# Substitutions in a nanobody against an HxlR-type protein

The starting design was a nanobody that set all three CDR loops against a largely helical surface of its target, an HTH hxlR-type domain-containing protein from Actinomycetes.

Starting design: QVQLVESGGGLVQAGGSLRLSCTASGRTLDILIVAWFRQAPGKERDRVSAIVLIFDETWYHDSVKGRFTISRDNAKNTVYLQMNSLKPEDTAVYYCAASTSLSGISESKMDYWGQGTQVTVSS

Target: MGLVRDVLARVGDKWTVLVITTLGDGPLRFTALHERIAGVSQRMLSQTLRSLTRDGLITRTAYAEVPPRVEYELTPLGRSLSDTVTHVVRWVQAHQIEIVHNREVFDGAGSAAP

Structure prediction before any mutation:
Amino acid sequence: MGLVRDVLARVGDKWTVLVITTLGDGPLRFTALHERIAGVSQRMLSQTLRSLTRDGLITRTAYAEVPPRVEYELTPLGRSLSDTVTHVVRWVQAHQIEIVHNREVFDGAGSAAP
Amino acid sequence: QVQLVESGGGLVQAGGSLRLSCTASGRTLDILIVAWFRQAPGKERDRVSAIVLIFDETWYHDSVKGRFTISRDNAKNTVYLQMNSLKPEDTAVYYCAASTSLSGISESKMDYWGQGTQVTVSS
């Protein structure tokens, strides 16, 4: 199922995780998100926000002002994804010593393997 | 359970520098975000800087950008705040805080707090 693969890829996407984390503190405008997420381009941020909006992980609200004010806000579904990412990160950290050791054993024994 | 201990505060003249340290002990692998806050007398506590540890992604309040740098040393379970070009308005108690989730970097998202360290910048 392509949806599951797409969502799993999103869990590992740096910009998705940073947008969701940043919006955890409340609604923000595009410019505020861009200022808060170091290194993200306007095109990458726009693309990320569009994808997250499409999946219902955030909402985009345009207020009728001059100039128009647009805000992004994390949905309950988006908060649930943030919790899932947190659990994945904690799993890696909890097993870090074992994983590093297993890698060292593999790399020392199998670096010449086919 | 996580314990955070700040150090490196003190008195410095305007234009000077200080480096604050926040050393974590206990279940330090649970920590995903570390942030520095400060509170001047009679004022609200403000977020100064933060780091999302898995990406080394940093944030700075506009009033400190270019002057303060947050960094970390994983081997020592320590996060630093290098404060350069200090001004009298930087005078405050500085707090280290940590979150065990990726829920945000605001004060309400922090699970653990240090006791604070005084920074005083004289003219």

Structures and binding effects alike were computed, not measured, and may be mistaken. Numbering runs sequentially along each chain, without an antibody scheme.

In CDR1, Leu32 rested on target Val89. In CDR2, Val52, Phe55 and Glu57 gathered around target Leu18, while Ile54 met target Val89 and Trp59 lay against target Arg36. CDR3 relied largely on backbone hydrogen bonds, linking Leu102 to target Thr21, Ser82 and Thr86, and Ile105 and Ser106 to target Asp25.

## Trial 1: L32V

L32V was predicted to boost binding and became the incumbent, the design on which further substitutions were made. The shorter side chain traded target Val89 for Arg90. Binder Asp30 also reached that arginine, and the backbones of binder Leu29 and Ile31 hydrogen-bonded to target Gln93, suggesting that valine let CDR1 settle closer.

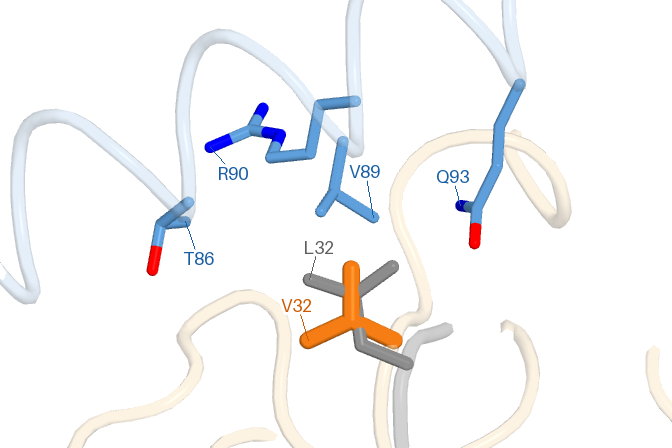
L32V, with the old side chain gray, the new one orange, and target Thr86, Val89, Arg90 and Gln93 blue. Throughout, dashed lines are the polar contacts of just the one model drawn; the text follows the consensus of the predictions, so the two can differ.

## Trial 2: E57H and T100I

Together, E57H and T100I were computed to be favorable, and both were carried forward. His57 kept glutamate's contact with target Leu18 and its hydrogen bond to the Ala38 backbone, and added packing against target Ile37. Binder position 100 only grazed target Thr86 and Arg90, before and after. The added packing may have outweighed salt bridges lost elsewhere, but neither substitution was tested alone.

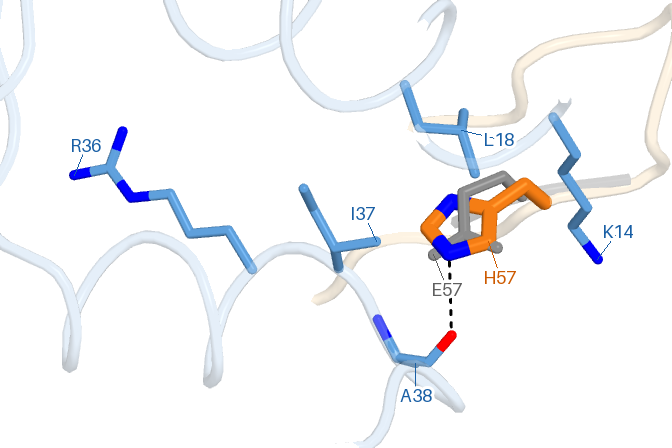
E57H beside target Leu18, Ile37 and Ala38.

## Trial 3: F55G and G104S

With F55G and G104S, predicted binding was greatly reduced. The variant could not be placed reliably. Glycine removed the ring that had covered target Lys14, Val17 and Leu18, a plausible cost, though serine near target Thr21 and Asp25 could also have interfered.

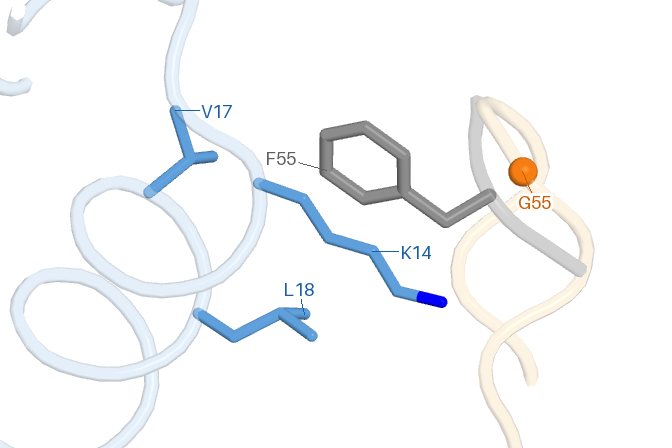
F55G laid onto the earlier design's pose, with target Lys14, Val17 and Leu18.

## Trial 4: L102Y and S106R

L102Y with S106R was expected to hurt badly. Where leucine had packed against target Val85, tyrosine also reached Val17, Thr86 and Val89, but lost the backbone hydrogen bond to target Thr21. Arg106 bonded to the backbone of target Asp25 in place of serine's bond to its side chain. Broader packing apparently did not compensate.

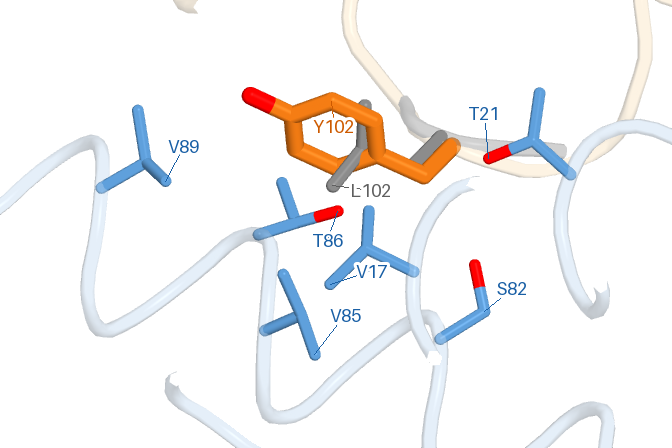
L102Y among target Val17, Thr21, Val85 and Val89.

## Trial 5: I54V and L102M

I54V and L102M left predicted binding essentially unchanged, so the incumbent stayed. Val54 still touched target Val89. Met102 preserved leucine's backbone hydrogen bonds while its packing shifted from target Val85 to Thr86, suggesting that a flexible aliphatic chain could stand in.

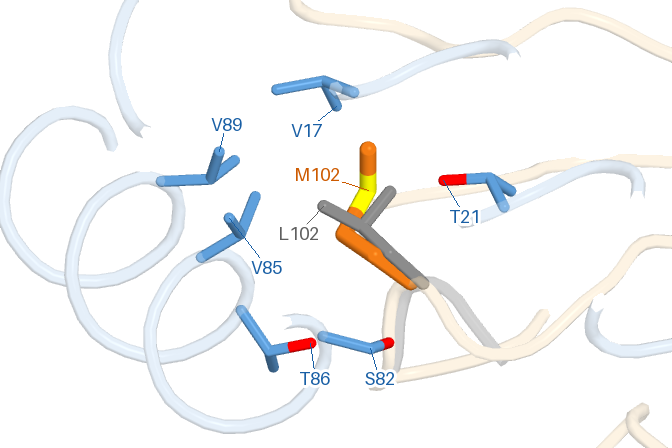
L102M near target Thr21, Val85 and Thr86.

## Trial 6: L102F and K109F

The pair L102F and K109F was computed to be strongly unfavorable. Phe102 spread across the target's valines but gave up the backbone hydrogen bond to target Ser82. Phe109 lay against target Gly24 and Asp25, unable to make lysine's hydrogen bond to the Gly24 backbone. Binder Asp30 also lost its salt bridge to target Arg90.

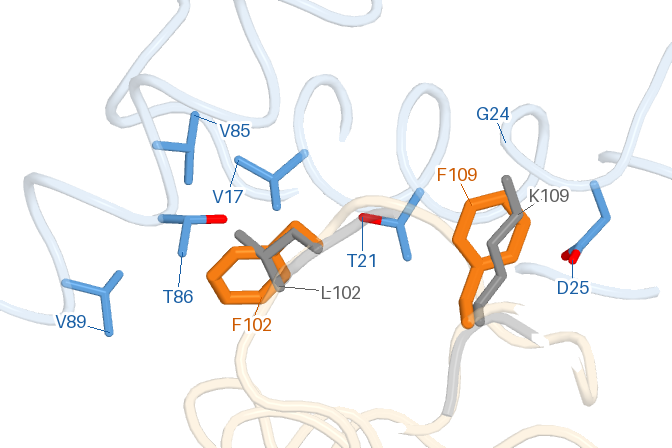
L102F and K109F with target Val17, Gly24, Asp25 and Val85.

## Trial 7: D30L and S106F

D30L and S106F were predicted to diminish binding sharply. Leu30 forfeited the salt bridge to target Arg90. Phe106 reached target Arg36 but lacked the hydroxyl that had bonded to target Asp25. Each put a nonpolar group beside a charged partner, and either could have been costly.

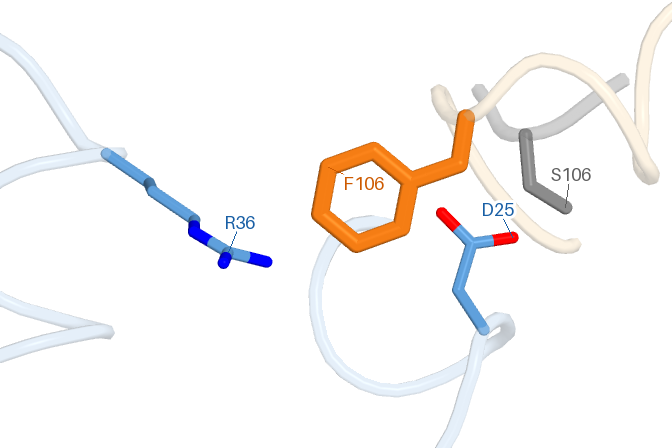
S106F beside target Asp25 and Arg36.

## Trial 8: I100V and G104Y

Predicted binding fell steeply with I100V and G104Y. Val100 remained peripheral, whereas Tyr104 contacted target Gly24 and hydrogen-bonded to target Arg79. Binder Ser103 gained hydrogen bonds, but binder Leu102 lost its bond to target Ser82 and binder Lys109 its bond to Gly24, as though the ring had displaced CDR3.

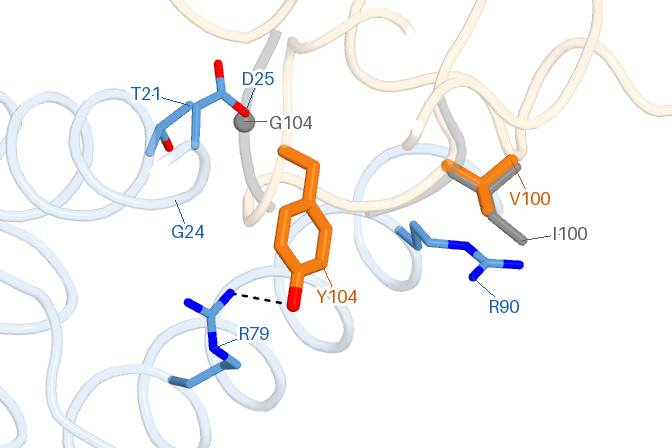
G104Y and I100V with target Gly24, Arg79 and Arg90.

## Trial 9: H57D and I100G

Combining H57D and I100G was expected to hurt considerably. Asp57 formed a salt bridge with target Lys14 but left target Ile37 and Ala38, while the Gly100 backbone bonded to target Arg90. Binder Val52 and Phe55 both came off target Leu18, so the new contacts may have come at the expense of CDR2's hydrophobic cluster.

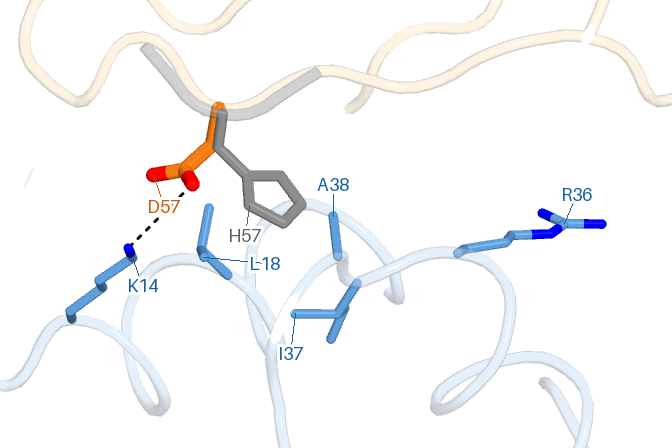
H57D near target Lys14, Leu18 and Ala38.

## Trial 10: H57F and G104Y

H57F plus G104Y was computed to be highly unfavorable. Phenylalanine retained histidine's packing but could not hydrogen-bond to the backbone of target Ala38. Tyr104 again bonded to target Arg79, and binder Lys109 again let go of target Gly24, adding suspicion, without proof, against bulk at position 104.

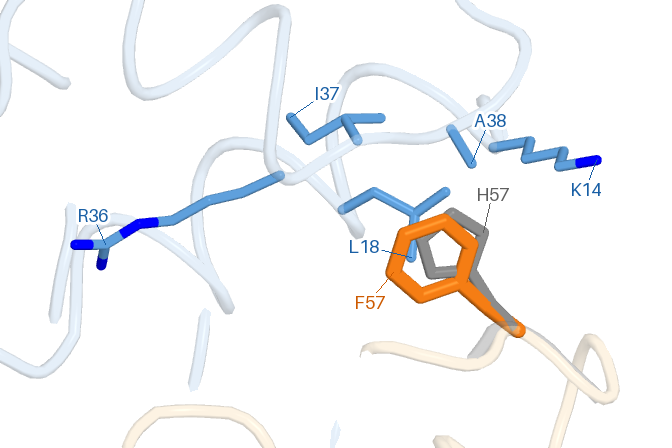
H57F with target Leu18, Ile37 and Ala38.

## Trial 11: D30E and L102N

After D30E and L102N, predicted binding was much reduced. Glu30 kept the negative charge yet lost the salt bridge to target Arg90, suggesting that length mattered. Asn102 bonded to target Thr21 through its side chain instead of its backbone, and the nonpolar contact with target Val85 disappeared.

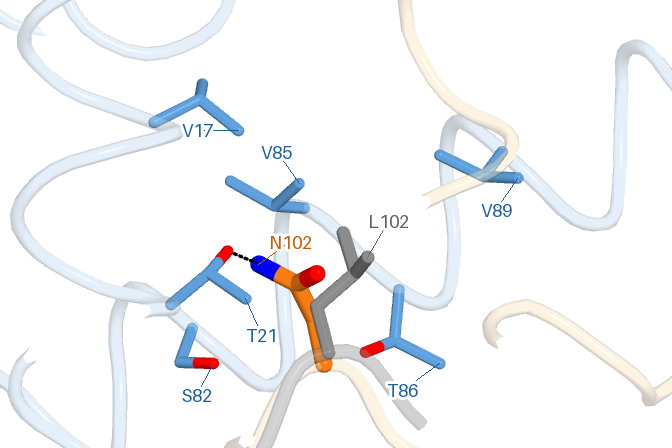
L102N among target Thr21, Ser82, Val85 and Thr86.

## Trial 12: I31L and K109R

I31L with K109R was predicted to diminish binding. Leu31 kept its backbone bond to target Gln93, and Arg109 held target Gly24 while adding a salt bridge to target Asp25. These contacts did not explain the decline.

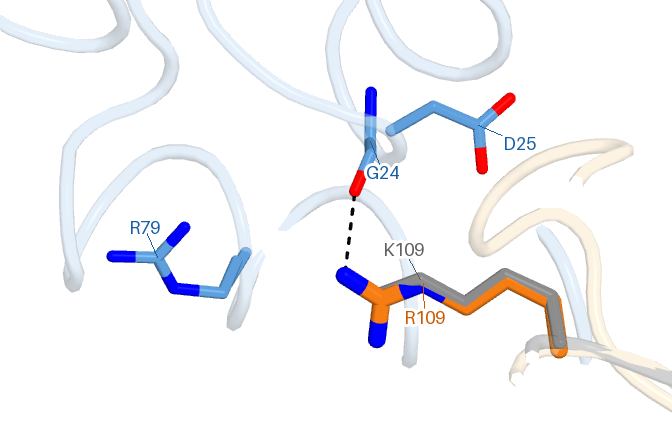
K109R beside target Gly24, Asp25 and Arg79.

## Trial 13: K109Y

On its own, K109Y was expected to hurt. Tyrosine maintained the bond to the target Gly24 backbone and replaced a like-charge approach to target Arg79 with a hydrogen bond. The contacts offered no clear reason why lysine fared better.

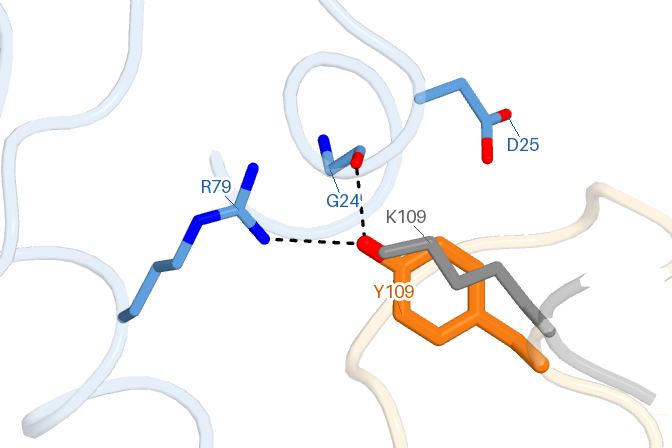
K109Y near target Gly24, Asp25 and Arg79.

## Trial 14: L102S and K109H

L102S and K109H were computed to be very unfavorable together. No dependable model of the complex emerged. Serine probably could not replace leucine against target Val85, and histidine may have fallen short of target Gly24.

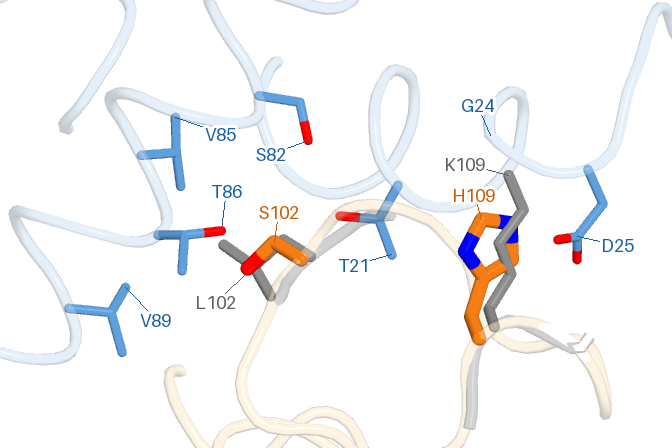
L102S and K109H with target Thr21, Gly24, Asp25 and Val85.

## Trial 15: L102K

L102K alone was predicted to diminish binding severely. The nanobody's placement was again uncertain, but this time position 102 was isolated. A charged amine likely suited the nonpolar surroundings of target Val85 poorly.

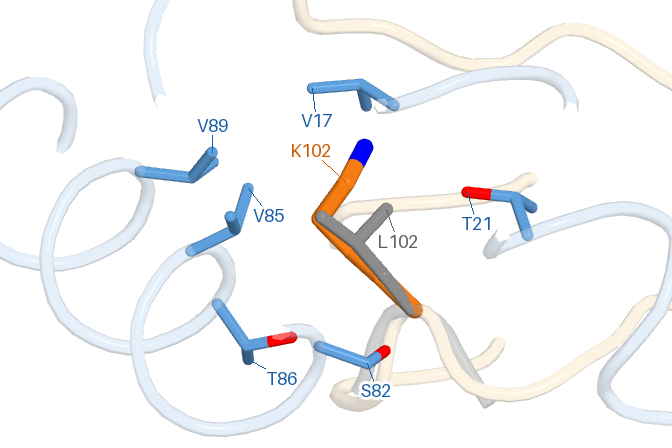
L102K among target Val17, Val85 and Val89.

## Trial 16: S106R

Predicted binding was reduced by S106R. Arginine again exchanged serine's bond to the target Asp25 side chain for one to its backbone, and no salt bridge formed. The loss was milder than in trial 4, implying that L102Y had added to the cost there.

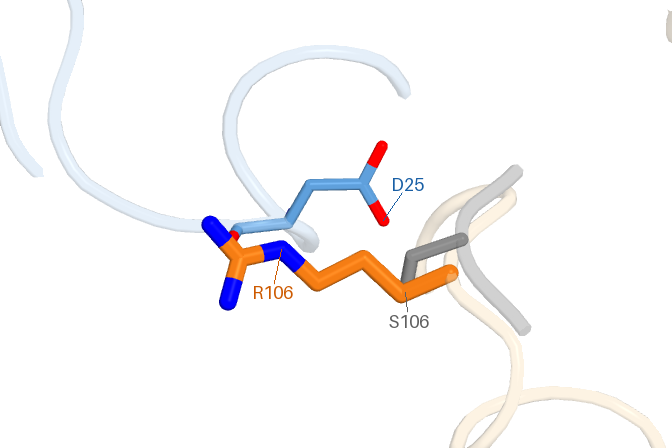
S106R beside target Asp25.

## Trial 17: L29S and I105M

L29S and I105M were expected to help, and both joined the incumbent. Each kept its backbone hydrogen bond and added packing, Ser29 against target Gln93 and Ala94, and Met105 against target Thr21. The backbone of binder Ile100 also bonded to target Arg90. Either substitution, or both, may have tightened the fit.

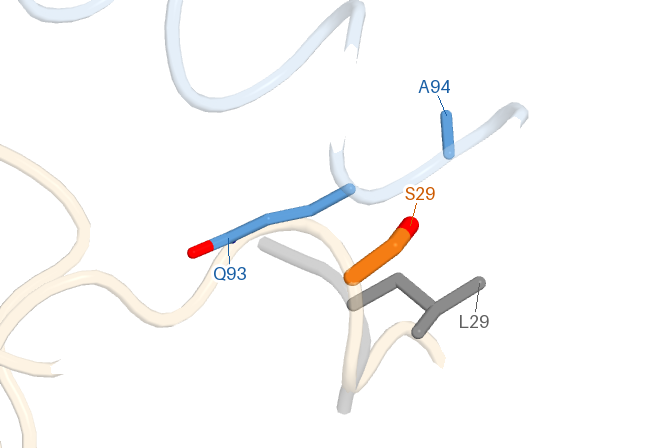
L29S with target Gln93 and Ala94.

## The final design: L29S, L32V, E57H, T100I and I105M

The design from trial 17 was the best overall, with a confidently modelled interface and predicted binding greatly improved over the start.

Final design: QVQLVESGGGLVQAGGSLRLSCTASGRTSDIVIVAWFRQAPGKERDRVSAIVLIFDHTWYHDSVKGRFTISRDNAKNTVYLQMNSLKPEDTAVYYCAASISLSGMSESKMDYWGQGTQVTVSS

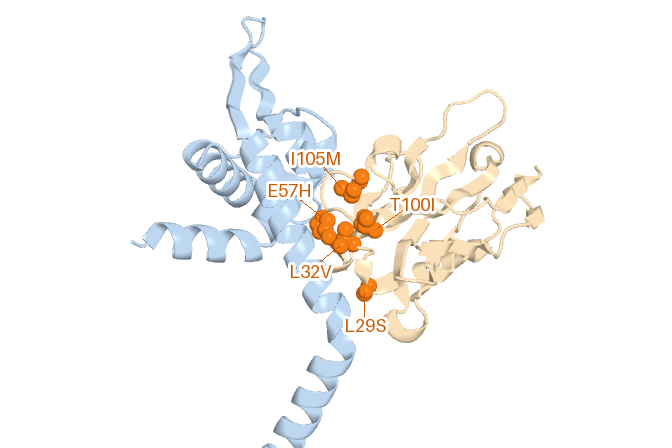
The whole final complex, with the target pale blue, the binder pale orange and the substituted side chains as orange spheres.

## What the target wants

The predictions favored a CDR3 whose backbone stayed bonded to target Thr21, Asp25, Ser82 and Thr86. Binder position 102 suited an aliphatic chain, leucine or methionine. Lysine was strongly disfavored there, as were pairs containing aromatic or small polar replacements. Ser106 and Lys109 outperformed their tested alternatives, and every pair that enlarged Gly104 fared poorly.

In CDR2, the favored arrangement kept hydrophobic Val52 and Phe55 on target Leu18, with His57 both packing and hydrogen-bonding at target Ile37 and Ala38. In CDR1, it placed compact Val32 and acidic Asp30 by target Arg90, with the backbone bonded to target Gln93. Binder Ser29 and Met105 were supported only as a pair, as were His57 and Ile100.

Above all, the predictions argued against trading CDR3's established hydrogen bonds for bulk, or disturbing the nonpolar packing on target Leu18 and Val85. An extra salt bridge was no guarantee of better predicted binding.